Engineer: My starting design is a nanobody against ribosomal protein L13 from Clostridium.

Target: MSNDVNIILEKIKMSPKVRSGNDLIVVLSSNAVKLSTERFNEAVEYIWECKLVKILKVERRGIYIAKIYVDVTT

Nanobody: QLQLVESGGGLVQAGGSLRLSCTASGSVRLWGWFRQGPGKEREFVASINSKTGRTYYADSVKGRFTISRDNAKNTLYLQMNSLKSEDTAVYYCAAVEDTDDDDPETHWGKGTRVTVSS

Backbone model:
Amino acid sequence: MSNDVNIILEKIKMSPKVRSGNDLIVVLSSNAVKLSTERFNEAVEYIWECKLVKILKVERRGIYIAKIYVDVTT
Amino acid sequence: QLQLVESGGGLVQAGGSLRLSCTASGSVRLWGWFRQGPGKEREFVASINSKTGRTYYADSVKGRFTISRDNAKNTLYLQMNSLKSEDTAVYYCAAVEDTDDDDPETHWGKGTRVTVSS
Repeated sequence: MSNDVNIILEKIKMSPKVRSGNDLIVVLSSNAVKLSTERFNEAVEYIWECKLVKILKVERRGIYIAKIYVDVTT
Repeated sequence: QLQLVESGGGLVQAGGSLRLSCTASGSVRLWGWFRQGPGKEREFVASINSKTGRTYYADSVKGRFTISRDNAKNTLYLQMNSLKSEDTAVYYCAAVEDTDDDDPETHWGKGTRVTVSS
């Protein structure tokens, strides 16, 4: 597992959780981690493909993913 | 400066198929398709990462649209099947150059119009 992936997963774990109906959600902006736009996108693509967390949706700036919405409901 | 030229748009009957193409003037790291329907904001359709081959689709097109690329022709494709009237839009190719820049700019084509008639 790459260092960039671990940075993102750890940040999700330590982030404020927002309740939306029955769901508990973390919203993570690329600016919340010290990764370049390219490194953030590559790591998020890996996380999403490998299903390491449940990504509900993303927001984009141009074609790049700038924000992810993660379902952390247990 | 990266140039993107779309083609393949046109008029098609609902339930029909159409294939869009986008040719790039240089190396592309990440590219995809967006569309803007009448009176709507531009929305994401699909993307493909040139290095990994990973693809992503908007929920509204999953199972109907397929993004692919031909690296030898430096060309991105969008195969659109089972077209619906709500797919009517101008379709834009979008891409990021394959450079050393950590925060490269997204480049846009001029768009190709797709009209789906019922």

How does it sit?

Analyst: The binder's Leu30, Phe34, Val96 and Thr106 gather around target Ile63 and Tyr64. Its Arg29, Asn49, Arg54 and Tyr56 line a target helix bearing Glu38, Glu42, Glu45 and Glu49. All structures and outcomes here are computed predictions, and real binding may differ.

Engineer: Binder Trp31 only grazes target Ile63. Is Trp31→Met worth synthesizing for tighter binding?

Analyst: No, it is predicted to bind worse. Methionine grazes Ile63 too. Small shifts elsewhere cost binder Asn49 its hydrogen bond to target Glu45, which may contribute.

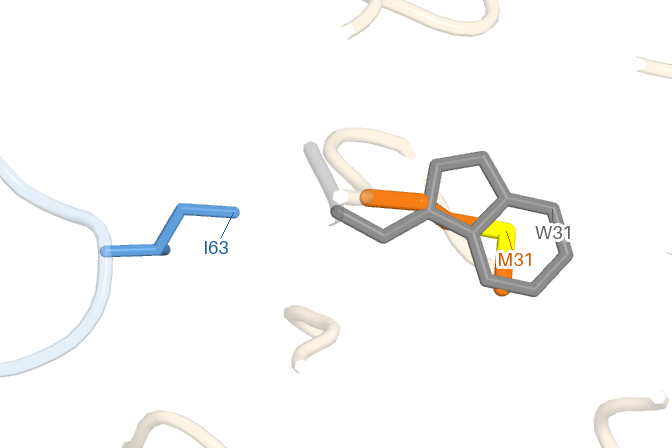
Trp31→Met beside target Ile63, with the old side chain gray, the new one orange and the target's residues blue. In every panel, a dashed line is a polar contact in that particular model; some don't hold up in repeat predictions, and the text doesn't count them.

Engineer: Binder Asp103 hydrogen-bonds to target Thr37. What's the outcome of Asp103→Arg?

Analyst: A predicted reduction in binding. The mutant cannot be placed reliably, so the cause is uncertain; bulk or positive charge may be unwelcome here.

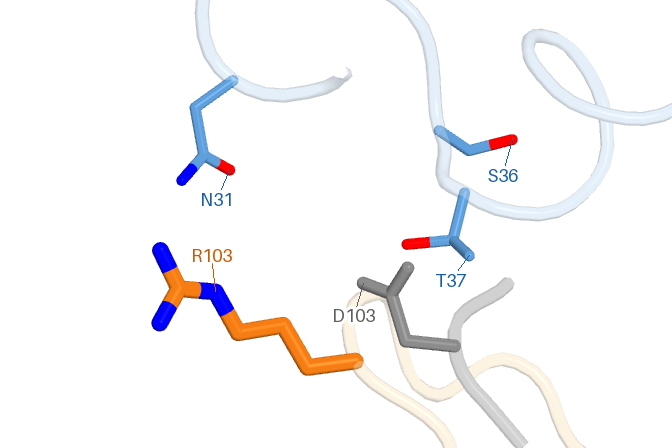
Asp103→Arg beside target Asn31, Ser36 and Thr37.

Engineer: Arg54→Lys replaces a residue that lies against target Tyr46 and salt-bridges Glu49. Is my colleague right to expect poorer binding?

Analyst: Yes, by the prediction. Lysine keeps the charge but loses the bridge, and two hydrogen bonds to target Glu45 disappear elsewhere. Arginine's longer reach and forked tip probably matter.

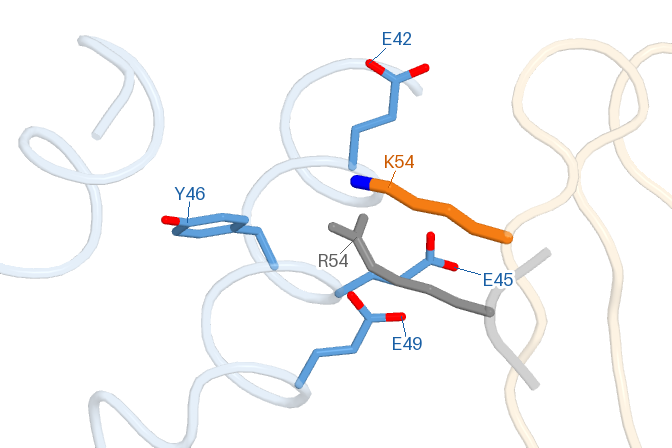
Arg54→Lys beside target Glu42, Glu45, Tyr46 and Glu49.

Engineer: Binder Tyr56 rests on target Glu45 and Trp48 and hydrogen-bonds to the Glu45 backbone. Is Tyr56→Asn worth making?

Analyst: Yes, tighter binding is expected, and this becomes the best design so far. Asparagine only brushes target Glu45, Trp48, Arg60 and Ile65, so the contacts don't explain the gain.

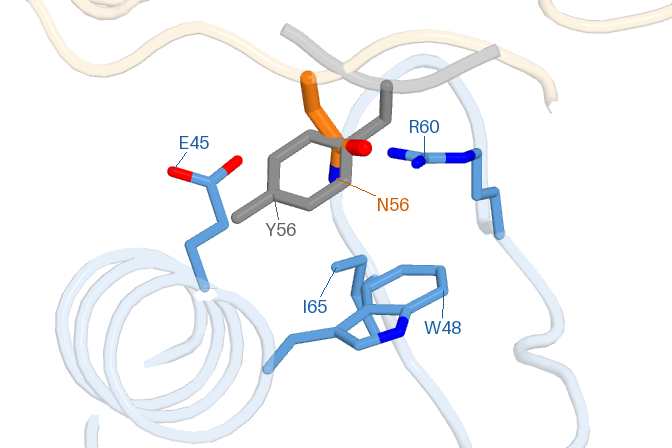
Tyr56→Asn beside target Glu45, Trp48, Arg60 and Ile65.

Engineer: With Asn56 carried forward, binder Trp31 still grazes target Ile63. What does Trp31→Met do now?

Analyst: No meaningful shift is predicted. Methionine makes the same faint contact, and nothing is lost elsewhere. Its earlier cost apparently depends on the surrounding design.

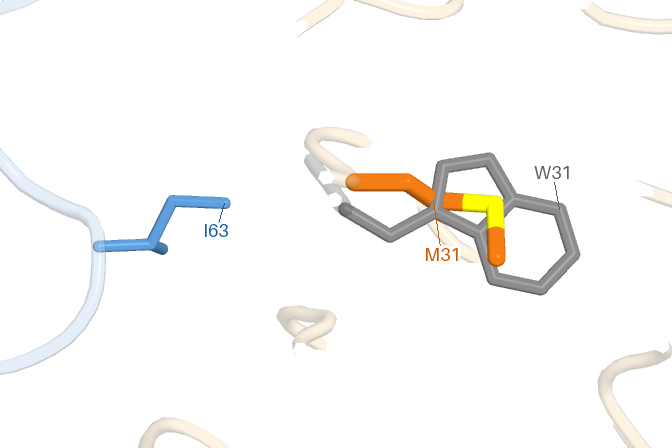
Trp31→Met beside target Ile63.

Engineer: Thr106→Leu changes a residue that nestles against target Gly62 and Ile63, hydrogen-bonding to the latter's backbone. My colleague suspects weaker binding. Do you?

Analyst: Yes, predicted binding is far weaker, with no dependable pose. Leucine is larger and has no hydroxyl, so it probably spoils both the fit and the hydrogen bond.

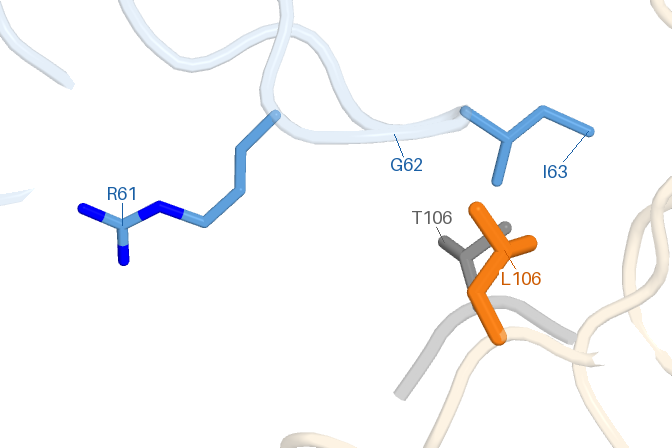
Thr106→Leu beside target Arg61, Gly62 and Ile63.

Engineer: Binder Arg29 leans on target Glu38 and forms a salt bridge with it. Should I synthesize Arg29→Lys?

Analyst: Probably not; modelled binding looks unchanged. Lysine keeps both interactions, so either positive side chain seems to serve.

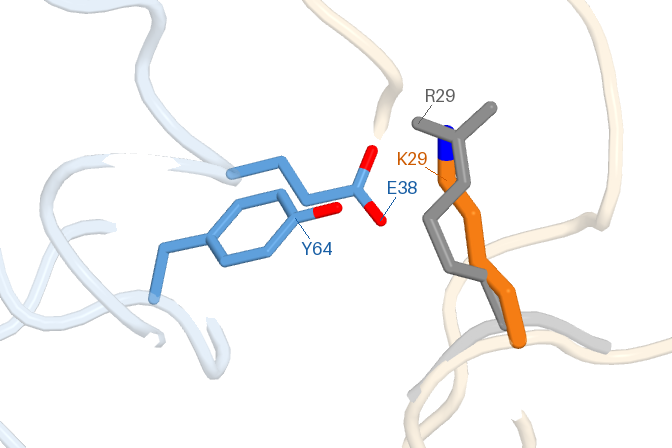
Arg29→Lys beside target Glu38 and Tyr64.

Engineer: Binder Lys51 salt-bridges target Glu42. What comes of Lys51→Arg?

Analyst: No real change in computed binding. Arginine makes the same bridge and apparently adds nothing.

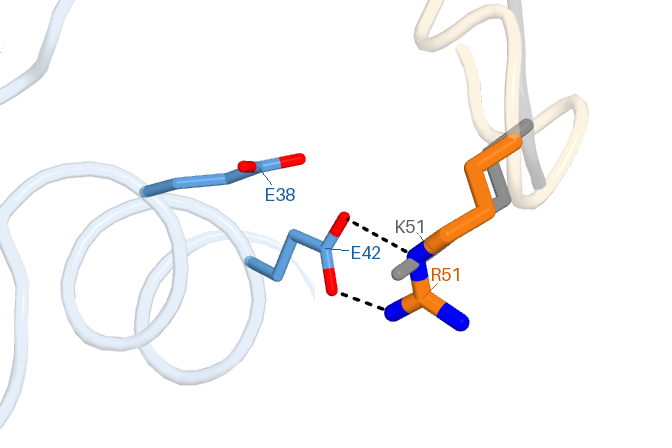
Lys51→Arg beside target Glu38 and Glu42.

Engineer: Asp102→Ser alters a residue resting on target Ser36. Does it bind more poorly, as my colleague thinks?

Analyst: No, predicted binding is comparable. Serine just skims target Ser36, Thr37 and Glu38, suggesting the aspartate side chain contributes little in this design.

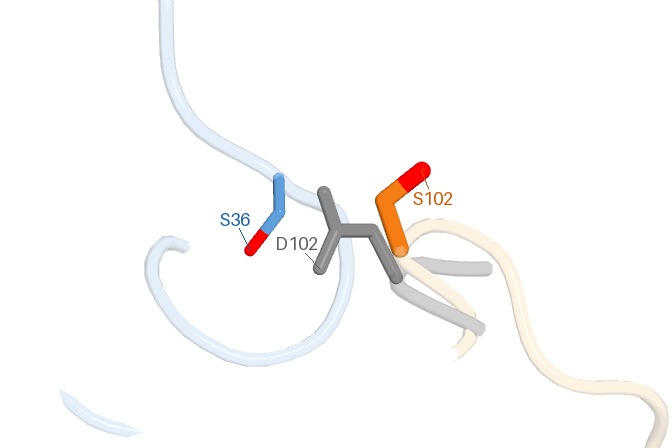
Asp102→Ser beside target Ser36.

Engineer: Binder Asp103 now hydrogen-bonds to both the backbone and side chain of target Thr37. Is Asp103→Ser worth making?

Analyst: Probably not; expected binding is about the same. Serine loses those bonds, while binder Asn56 settles against target Glu45. The bonds seem dispensable, so arginine's earlier penalty more likely reflects size or charge.

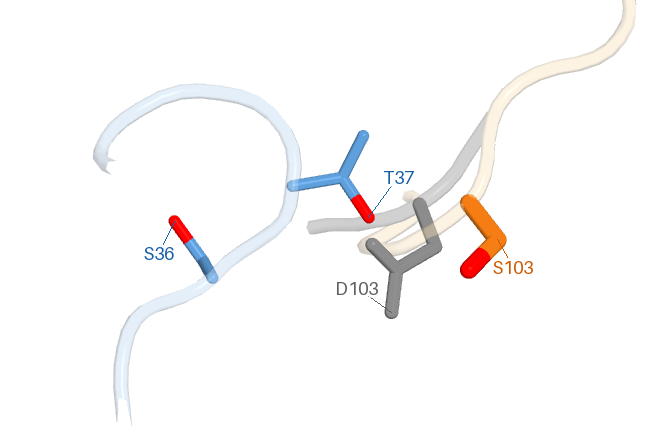
Asp103→Ser beside target Ser36 and Thr37.

Engineer: Binder Arg54 lies along target Glu45 and Tyr46 and bridges to Glu49. What's the outcome of Arg54→Glu?

Analyst: A reduction in predicted binding. Only a faint touch on target Tyr46 remains, and the acidic helix probably repels glutamate. As with lysine, the salt bridge is gone.

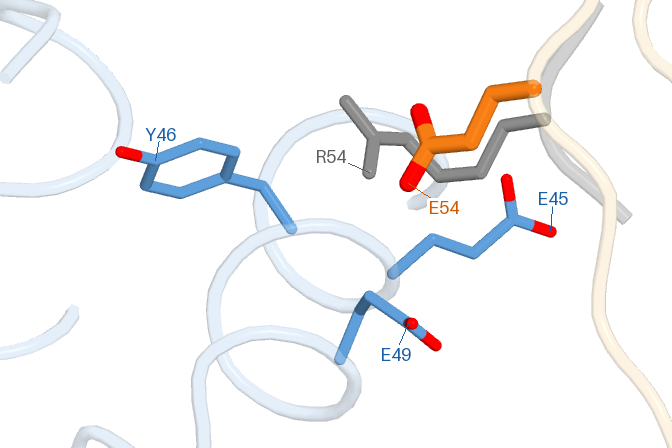
Arg54→Glu beside target Glu45, Tyr46 and Glu49.

Engineer: Thr106→Arg replaces the threonine that meets target Gly62 and Ile63 and bonds to the backbone there. Would you share my colleague's guess of poorer binding?

Analyst: Yes, the predicted loss is large, and no reliable pose emerges. Greasy and charged replacements both fare badly, suggesting this spot needs threonine's small size, its hydroxyl, or both.

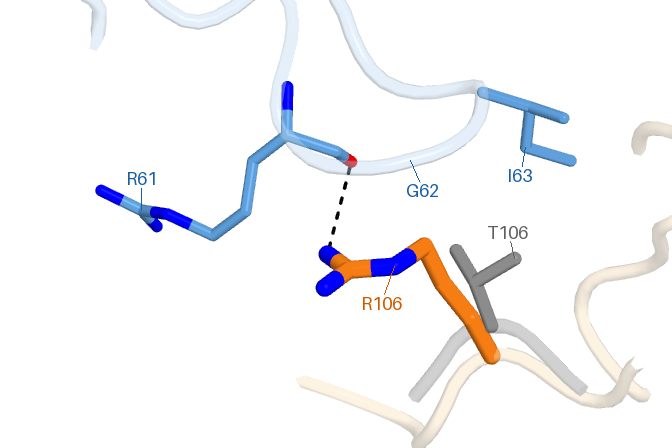
Thr106→Arg beside target Arg61, Gly62 and Ile63.

Engineer: Binder Gly32 lightly contacts target Ile63. Is the Gly32→Phe mutant worth synthesizing?

Analyst: No, it is expected to bind far worse. Its placement is uncertain, but there is probably no room for a ring where glycine sits.

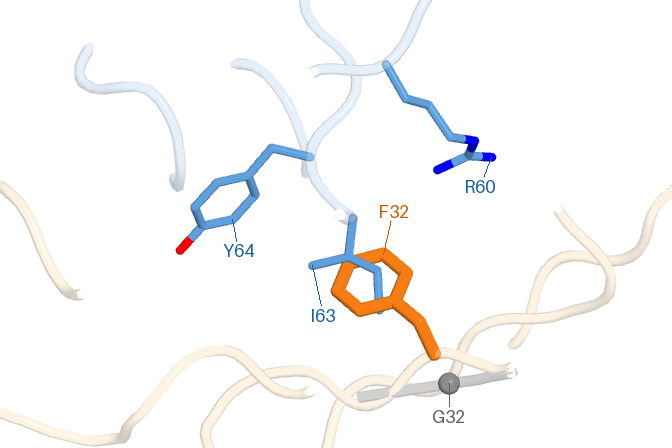
Gly32→Phe, laid onto the earlier design's pose, beside target Arg60, Ile63 and Tyr64.

Engineer: Back to binder Lys51 and its salt bridge with target Glu42. What does Lys51→His do?

Analyst: No meaningful shift is predicted. Histidine hardly reaches Glu42, so that bridge appears to count for little.

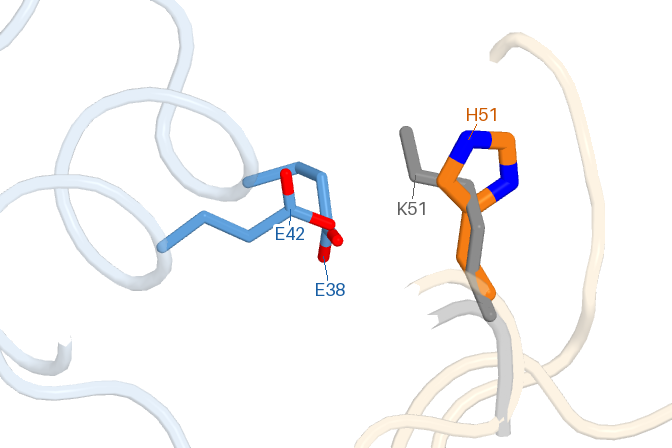
Lys51→His beside target Glu38 and Glu42.

Engineer: Leu30→Arg swaps a residue packed against target Ile63 and Tyr64. My colleague thinks it binds more poorly. Your opinion?

Analyst: No, it is predicted to bind more strongly, and becomes the best design so far. Arginine keeps that packing and adds salt bridges to target Glu38, Glu42 and Glu45, while binder Ala94 and Val96 close onto target Ile63. Its hydrocarbon stem probably stands in for leucine as its charged tip reaches the acidic helix.

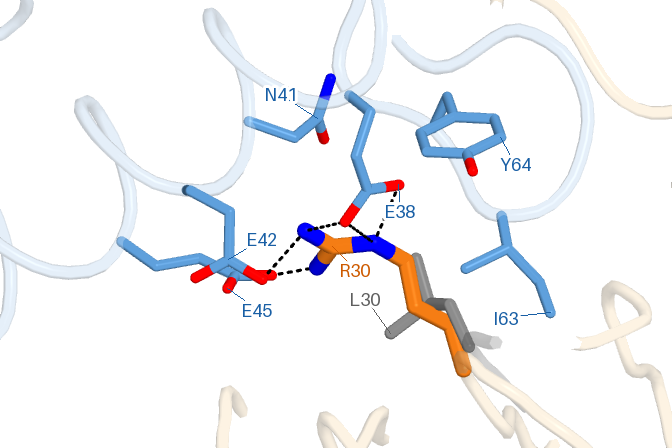
Leu30→Arg beside target Glu38, Glu42, Glu45, Ile63 and Tyr64.

Engineer: Keeping Arg30, then. Binder Pro104 sits against target Tyr64. Is Pro104→Gly worth making?

Analyst: Yes, likely worth it: computed binding improves, making this the best design so far. Glycine nearly lets go of Tyr64, but binder Asp102 gains a hydrogen bond to target Ser36 and contact with Glu38, and binder Asp103 bonds to the target's Thr37 backbone. Added flexibility may let the loop settle better.

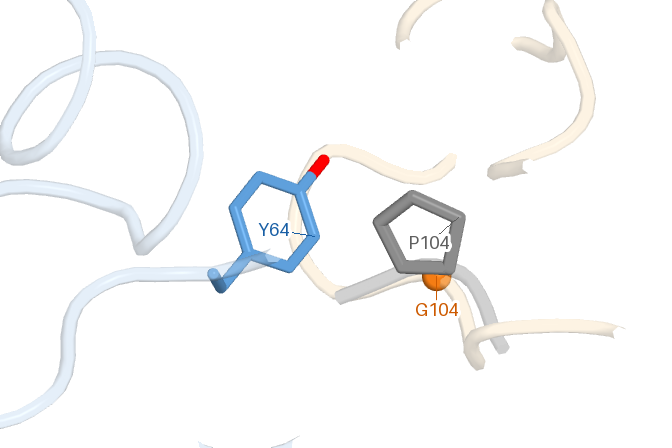
Pro104→Gly beside target Tyr64.

Engineer: With Gly104 in place, binder Ala94 touches target Ile63. What's the outcome of Ala94→Val?

Analyst: A predicted reduction. Valine still meets Ile63 and binder Phe34 and Ser47 gain contacts, but binder Val96 and Thr106 lose their packing against that isoleucine. The extra bulk may displace it.

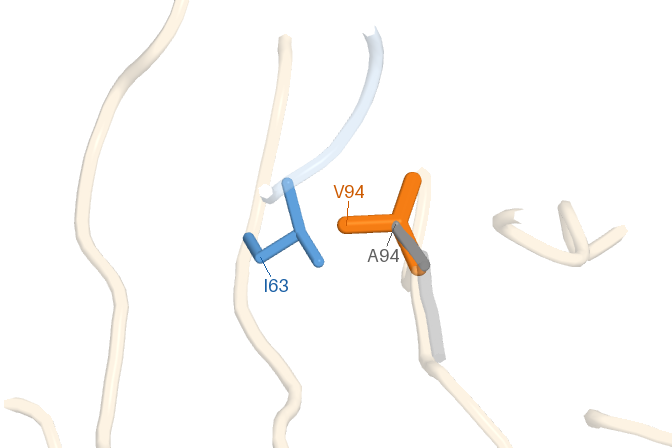
Ala94→Val beside target Ile63.

Engineer: Arg30→Leu reverts the residue that bridges three target glutamates and covers Ile63 and Tyr64. Is my colleague right to expect weaker binding?

Analyst: Yes, that is the prediction. Leucine keeps the packing but loses all three bridges. Binder Arg29 regains a bridge to target Glu38, yet binder Asp102 now sits near that like charge and loses its bond to target Ser36. This supports the value of arginine's charged tip.

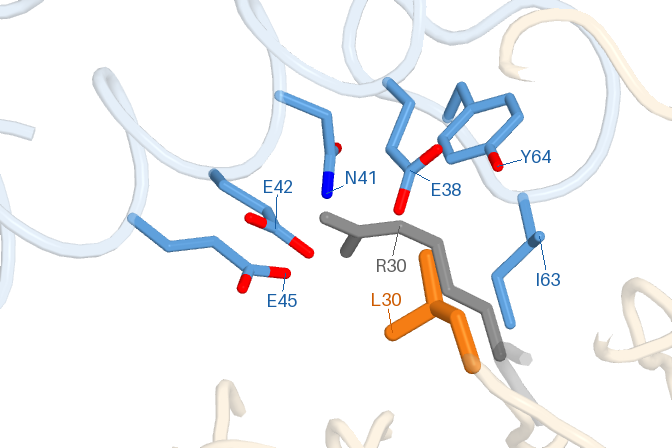
Arg30→Leu beside target Glu38, Glu42, Glu45, Ile63 and Tyr64.

Engineer: Which design is best overall?

Analyst: The one carrying Leu30→Arg, Tyr56→Asn and Pro104→Gly. It is predicted to bind far better than the start, with moderate confidence in its interface.

Sequence: QLQLVESGGGLVQAGGSLRLSCTASGSVRRWGWFRQGPGKEREFVASINSKTGRTNYADSVKGRFTISRDNAKNTLYLQMNSLKSEDTAVYYCAAVEDTDDDDGETHWGKGTRVTVSS

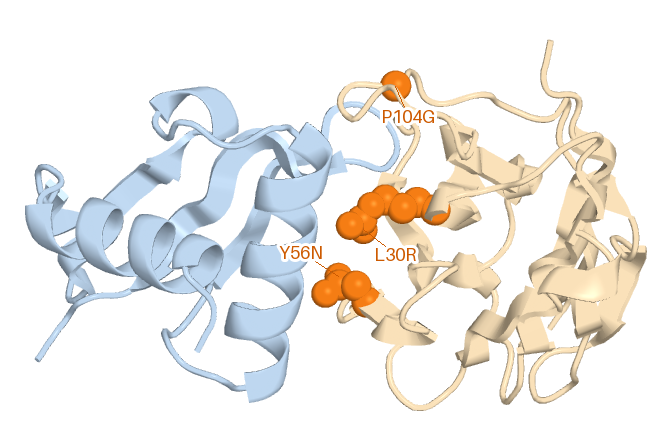
The final complex, with the target pale blue, the binder pale orange and side chains that differ from the start as orange spheres.

Engineer: What does this target want from a binder?

Analyst: The predictions favor arginines facing its acidic helix: binder Arg30 for target Glu38, Glu42 and Glu45, and binder Arg54 for target Glu49, where even lysine falls short.

They also favor a close fit around target Ile63 and Tyr64, lined by binder Arg30, Phe34 and Val96, with Thr106 bonding to the target backbone and Gly32 and Ala94 staying small. Glycine is preferred over proline at binder position 104, and asparagine over tyrosine at 56, where in the final design it meets target Trp48 and hydrogen-bonds to Arg60.

Binder positions 29, 51, 102 and 103 tolerate modest changes, while methionine at 31 offers nothing. The predictions argue against extra bulk at 32, 94 and 106, arginine at 103, and negative charge at 54.